# Side-chain changes in a minibinder against a bacterial DUF5615 protein

An exposed β-strand offers backbone hydrogen bonds that almost any sequence could supply, so recognition depends on the side chains around it. On this bacterial DUF5615 domain-containing protein, the surrounding surface mixed hydrophobic and charged residues, and a binder had to cover the former without burying the latter unpaired.

Target sequence: MKLLFDNNLSPKLLNYLGDIFPDANHVMFENLDDKDDEMVWEYAKAHNYTIVSKDSDFKDIRLLKGFPPKVIWIRTGNCKVKSLEKIIRNNFILISELHNNSKIGMIEIG

Starting 64-residue minibinder: MFITIVREDQLKSPEAKREFAELYEKGVTKESLKEFKKKYRKEIKSARLYEKNGETVVDVRVKN

This is the structural model for those sequences.
């Protein structure tokens, strides 16, 4: 299960979550951190990523274009990277269900 | 902390896709989903908002 973290999330999450999401990536390591959301969307689609972002823009794109890629929308506000790691880790089963269920295109966590 | 799950079949018409995205942005209610289903009843089998295991589910299914 491949997560692509948007620029509004810390790349340290890759290190913290490497035990359960070893294929996770961050937009900065693909030179996408200064690109339009549309370009990030098409990259995620082409490389089978699920987008993780705090921004509502990917929620909008997903609803207009359908999936893949699927979206995890984080609405917890400002929080420590370790707190966000716990949220993602504690929802591993739900994120796995998002990945495995062809009828679920997005989850929102707030 | 809340969790909302969006479970949807692929909507076919571009207008339905846009209106569902707008509806979601404004905040989904049972009333807004009912009106959405009514407007697109030729392609929508069901449009429901419900709770499951403390999680909110927005569930839109299309006709075959």
């Amino acid at each position: 299960m491949k997560l692509l973290f948007d620029n509004n999330l810390s790349p340290k999450l890759l290190n913290y979550l490497g035990d359960i999401f070893p294929d996770a990536n961050h937009v900065m390591f693909e030179n996408l951190d200064d690109k339009d959301d549309e370009m990030v969307w098409e990259y995620a689609k082409a490389h089978n990523y699920t987008i993780v972002s705090k921004d509502s823009d990917f929620k909008d794109i997903r609803l207009l274009k359908g999936f893949p890629p699927k979206v995890i929308w984080i609405r917890t506000g400002n929080c420590k990277v370790k707190s966000l790691e716990k949220i993602i880790r504690n929802n591993f089963i739900l994120i796995s269900e998002l990945h495995n269920n062809s009828k679920i295109g997005m989850i929102e966590i707030g | 902390m809340f969790i909302t799950i969006v479970r949807e079949d692929q909507l076919k018409s571009p207008e339905a896709k846009r209106e569902f995205a707008e509806l979601y942005e404004k905040g989904v209610t049972k009333e807004s989903l009912k009106e959405f289903k009514k407007k697109y009843r030729k392609e929508i089998k069901s449009a429901r908002l419900y709770e499951k295991n403390g999680e909110t589910v927005v569930d839109v299914r299309v006709k075959n």

Every structure was modelled, and every verdict on binding came from prediction, not measurement. Each mutant was made from and compared with the best design so far, called the parent. Changed positions always belong to the binder.

## M to L at position 1, R to W at position 7, A to L at position 21

This mutant ranked worse than the parent. M1 had rested on target I87 and I109, R7 on target K103 and I104, and A21 on target L63. No reliable binding geometry emerged, and the three effects could not be separated.

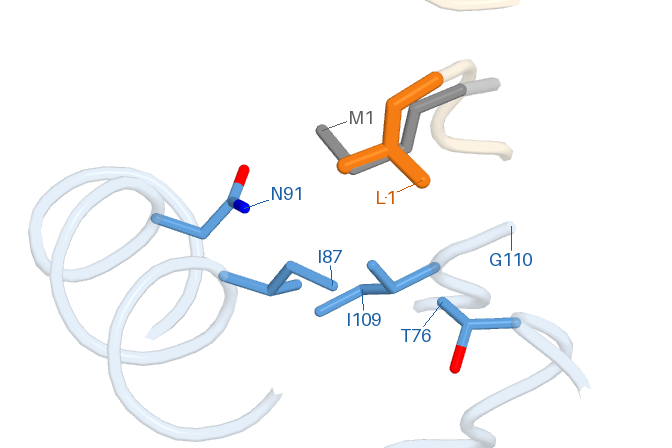
M to L at position 1 (old side chain gray, new orange), with target I87 and I109 in blue. Here and below, any dashes link polar atoms that lie close in one sampled model; the discussion ignores those that don't recur across predictions.

## F to R at position 2

Predicted affinity fell with arginine. F2 had lain against target E108 and G110, pairing its backbone with G110. The mutant could not be placed with confidence, but a flexible cation may have replaced the ring's packing poorly.

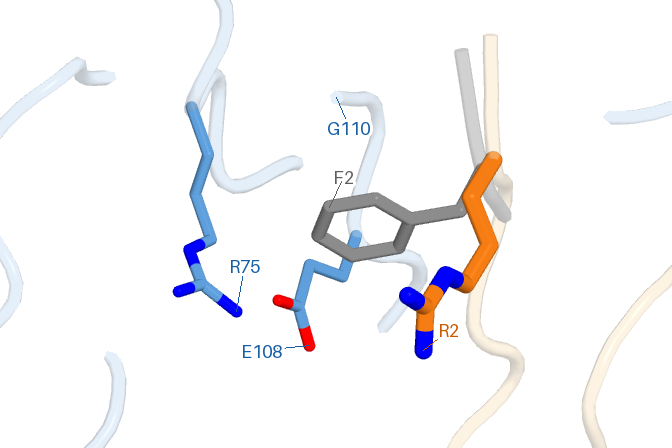
F to R at position 2, with target R75, E108 and G110.

## T to K at position 4, Q to K at position 10, Y to L at position 24

These changes brought a predicted loss. T4 and Q10 had hydrogen-bonded to the target backbone, while Y24 had touched target K59, L63, W73 and M106 and hydrogen-bonded to E108. Leucine cannot make that bond, although the uncertain model singled out no cause.

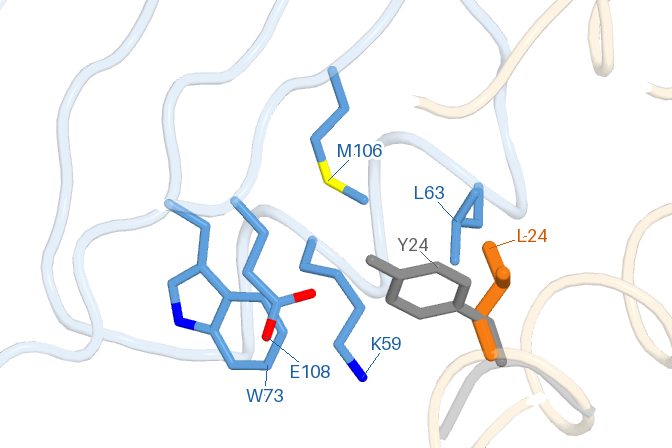
Y to L at position 24, overlaid on the parent's pose, with target K59, W73 and E108.

## F to H at position 2, Q to S at position 10, Y to N at position 24

The mutant underperformed in silico. Two aromatic residues that had packed against the target became smaller and more polar, plausibly reducing buried surface, but no dependable complex was available to check.

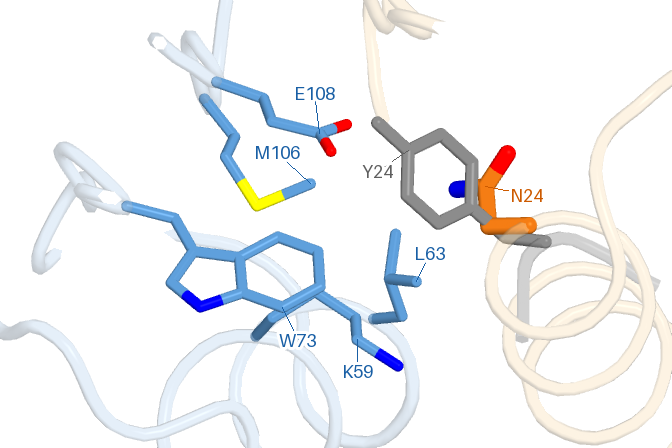
Y to N at position 24, overlaid on the parent's pose, with target L63, W73 and M106.

## F to Y at position 2, K to Q at position 17

This pair was expected to give a weaker binder. Tyrosine added only a hydroxyl to F2, and K17 had merely grazed target L63 and L64. With the mutant's placement uncertain, the contacts offered no explanation.

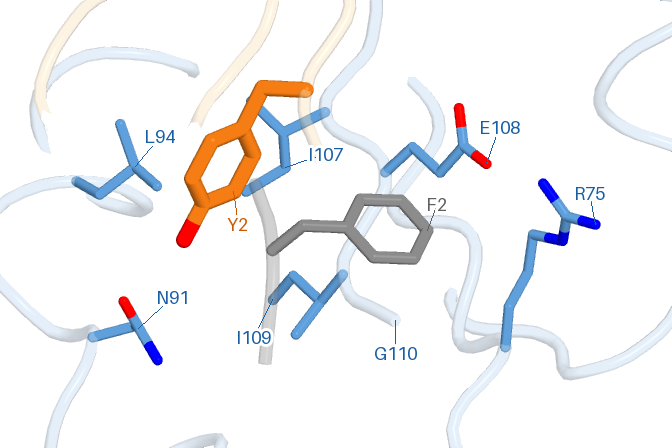
F to Y at position 2, overlaid on the parent's pose, with target E108 and G110.

## K to R at position 52

Arginine here ranked worse. K52, on the binder's second strand, had made no lasting target contact, and its charge was conserved. The poorly defined complex left the loss unexplained.

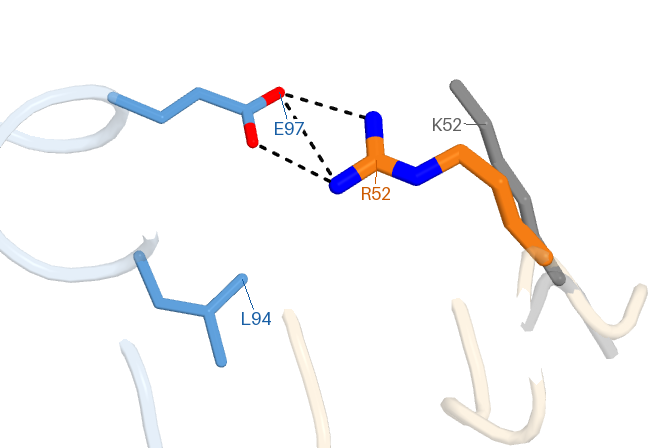
K to R at position 52, with target L94 and E97.

## F to H at position 2, V to S at position 6

Predicted affinity dropped. V6 had paired its backbone with target G105 and M106 and packed against M106. Serine is more polar and favors strands less, but histidine may equally have disturbed the F2 contacts; the model was too uncertain to say.

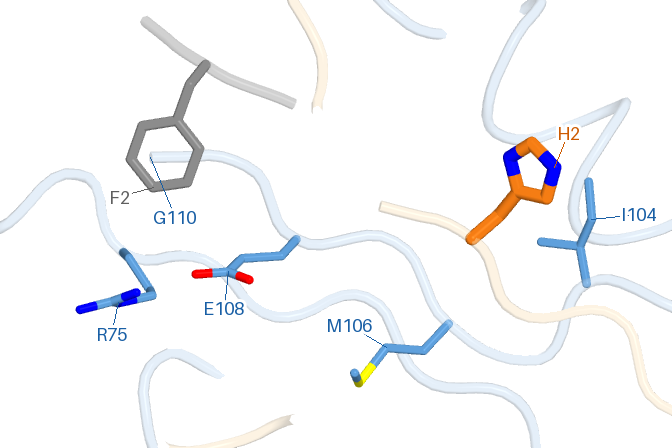
F to H at position 2, overlaid on the parent's pose, with target R75, E108 and G110.

## F to I at position 2, E to W at position 8, Q to Y at position 10

The result was a predicted loss. E8 had formed a salt bridge with target R62, which tryptophan cannot supply. That was one possible cost among three changes, in a mutant with no trustworthy pose.

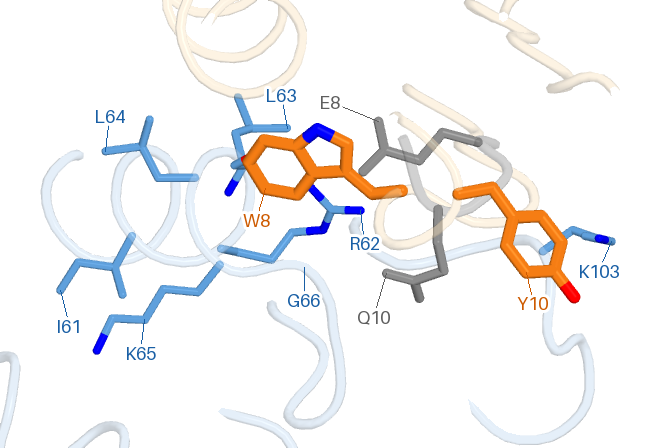
E to W at position 8 and Q to Y at position 10, overlaid on the parent's pose, with target R62, L63 and K103.

## F to V at position 20

Valine underperformed in silico. F20, on the binder's first helix, had leaned on target L63. A shorter side chain, less suited to helices, may have lost that contact, although the mutant's position was unresolved.

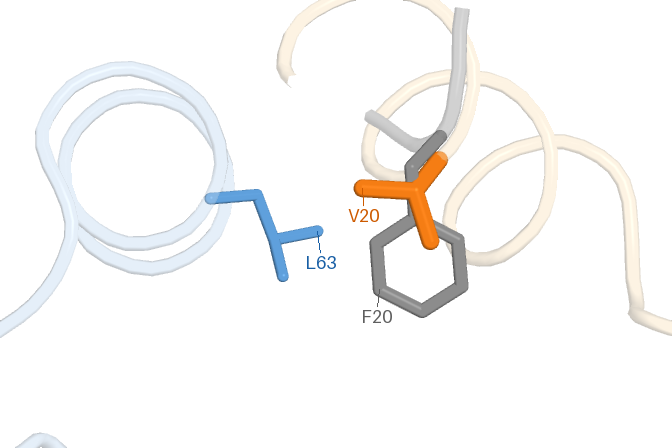
F to V at position 20, overlaid on the parent's pose, with target L63.

## I to V at position 3, K to R at position 52, E to V at position 55

This mutant gave a large predicted gain and became the parent. V3 kept the contact with target L94 and added I109, R52 formed a salt bridge with target E97, and V55 packed against L94, which glutamate had only brushed. Elsewhere, binder E8 and K17 gained contacts with target F67 and L64, while binder I5 left L94 and binder A21 and Y24 left L63.

A nonpolar neighbor probably suited target L94 better than a carboxylate. No single change could be credited, however, and R52 alone had ranked worse.

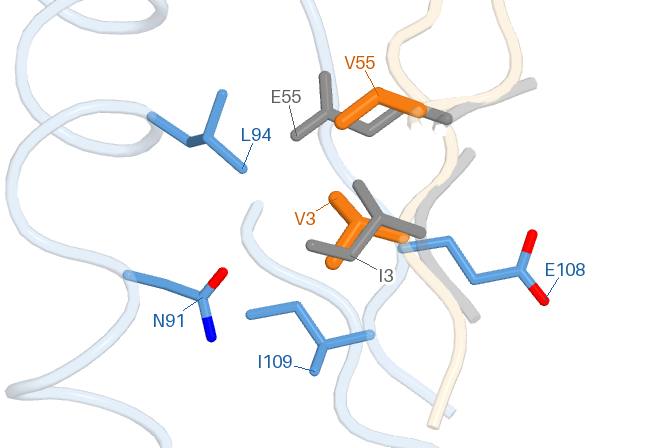
I to V at position 3 and E to V at position 55, with target L94 and I109.

## Y to M at position 24, E to K at position 25

Predicted affinity fell sharply. In the parent, Y24 hydrogen-bonded to target E108, and E25 formed a salt bridge with target K59. The mutant had no reliable pose, but lysine may have turned that attraction into repulsion.

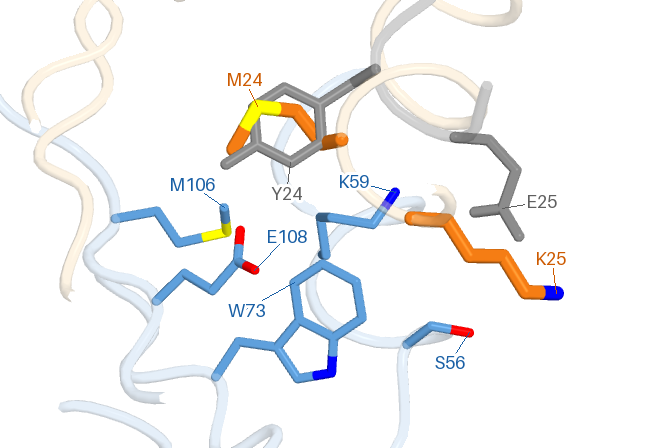
Y to M at position 24 and E to K at position 25, with target K59 and E108.

## I to M at position 5

Methionine outperformed the parent in silico and was carried forward. It retained the packing against target I104 and I107 and also reached E97. Its longer, unbranched side chain seemed better able to span the target's strand and neighboring helix.

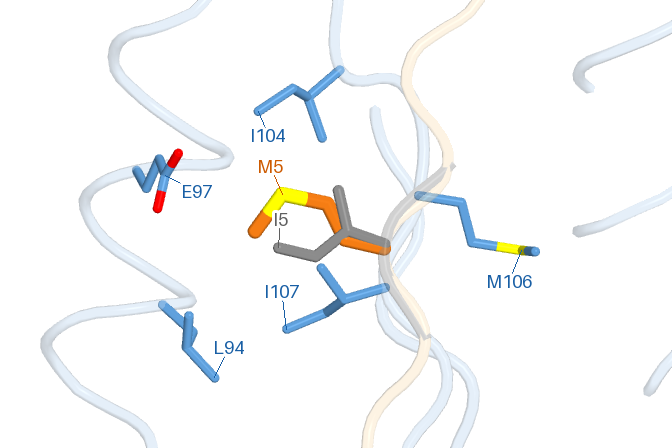
I to M at position 5, with target E97, I104 and I107.

## M to Q at position 5

Glutamine ranked far worse. It still touched target I104 and I107 and hydrogen-bonded to E97, while binder R7 traded packing against target K103 for a salt bridge with E97. The new polar contacts probably failed to repay the cost of stripping water from an amide among hydrophobic residues.

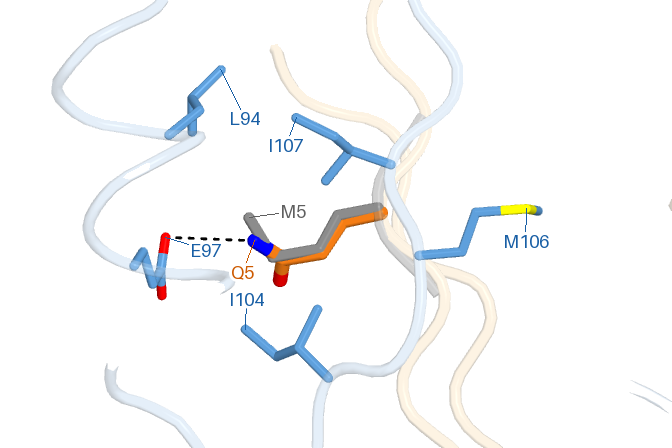
M to Q at position 5, with target E97, I104 and I107.

## M to D at position 1, Q to L at position 10, E to Y at position 25

A large predicted loss followed. D1 touched target G110 instead of I87 and I109, L10 lost the contact with target F67, and Y25 gave up the salt bridge with target K59. Lost hydrophobic packing and lost charge pairing may both have contributed.

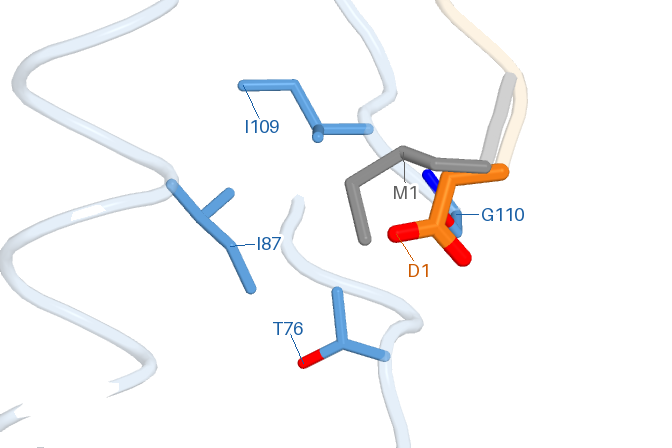
M to D at position 1, with target I87, I109 and G110.

## Y to E at position 24, V to A at position 55

Predicted affinity rose, and this mutant became the parent. E24 surrendered the tyrosine's contacts with target W73, M106 and E108, but formed salt bridges with K59 and R62 and a backbone hydrogen bond to R75. These basic target residues may have outweighed repulsion from target D60. A55 still touched target L94, as binder M5 now did, so either change could have contributed.

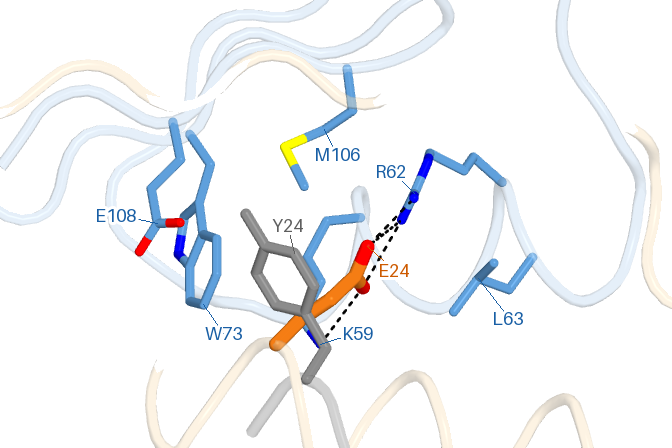
Y to E at position 24, with target K59, R62, W73 and E108.

## T to V at position 4, Q to Y at position 10

The mutant was expected to bind more weakly. V4 preserved the backbone pairing with target E108, whereas Y10 exchanged a hydrogen bond to the backbone of target L63 for packing against G66. Binder V3 also lost target I109, and either lost contact could have mattered.

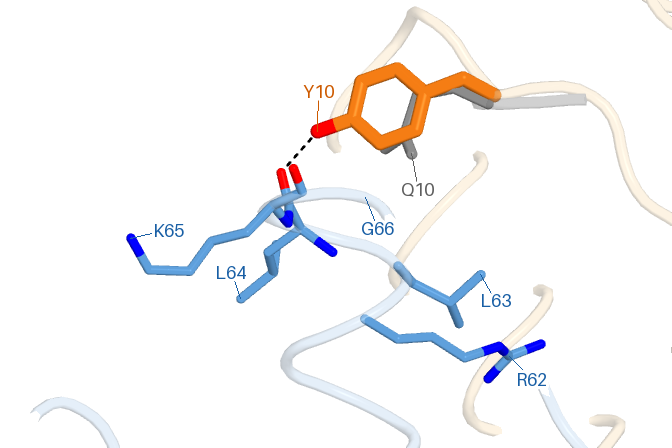
Q to Y at position 10, with target L63 and G66.

## M to V at position 1

Predicted affinity was essentially unchanged, and the parent was retained. Valine packed against target I87 as methionine had, suggesting that a smaller nonpolar residue sufficed in this parent.

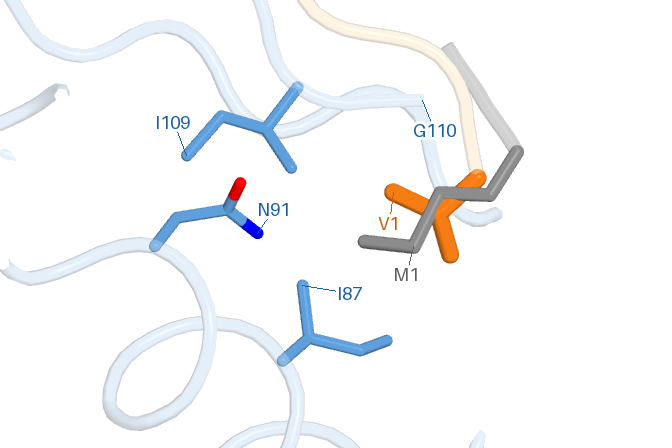
M to V at position 1, with target I87 and I109.

## The resulting design and the target's preferences

The best design ranked far better than the start and carried V3, M5, E24, R52 and A55.

Final sequence: MFVTMVREDQLKSPEAKREFAELEEKGVTKESLKEFKKKYRKEIKSARLYERNGATVVDVRVKN

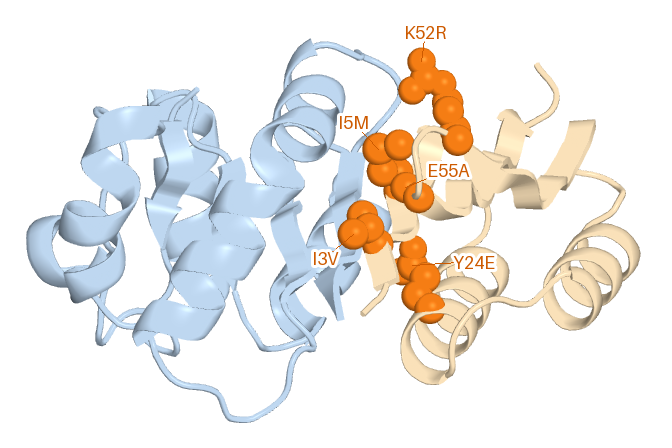
The final complex, with the target pale blue, the binder pale orange and side chains differing from the start as orange spheres.

The predictions favored a binder strand paired with the target backbone through positions 2, 4, 6 and 8. Along it, they preferred phenylalanine at position 2 and nonpolar residues at positions 1, 3 and 5, facing target I87, L94, I104, I107 and I109. Methionine was the best residue tried at position 5. The leading designs also placed a small nonpolar residue at position 55, beside target L94, and kept F20 against target L63.

Around this core, the predictions favored complementary charges: binder E8 and E24 toward target R62, E24 also toward K59, and binder R52 toward target E97, though R52 appeared in a gain only alongside other changes. They disfavored glutamine at position 5, arginine at position 2 and valine at position 20. On the weaker evidence of combined changes, they also discouraged aspartate at position 1 and replacing binder E8, Q10 or E25.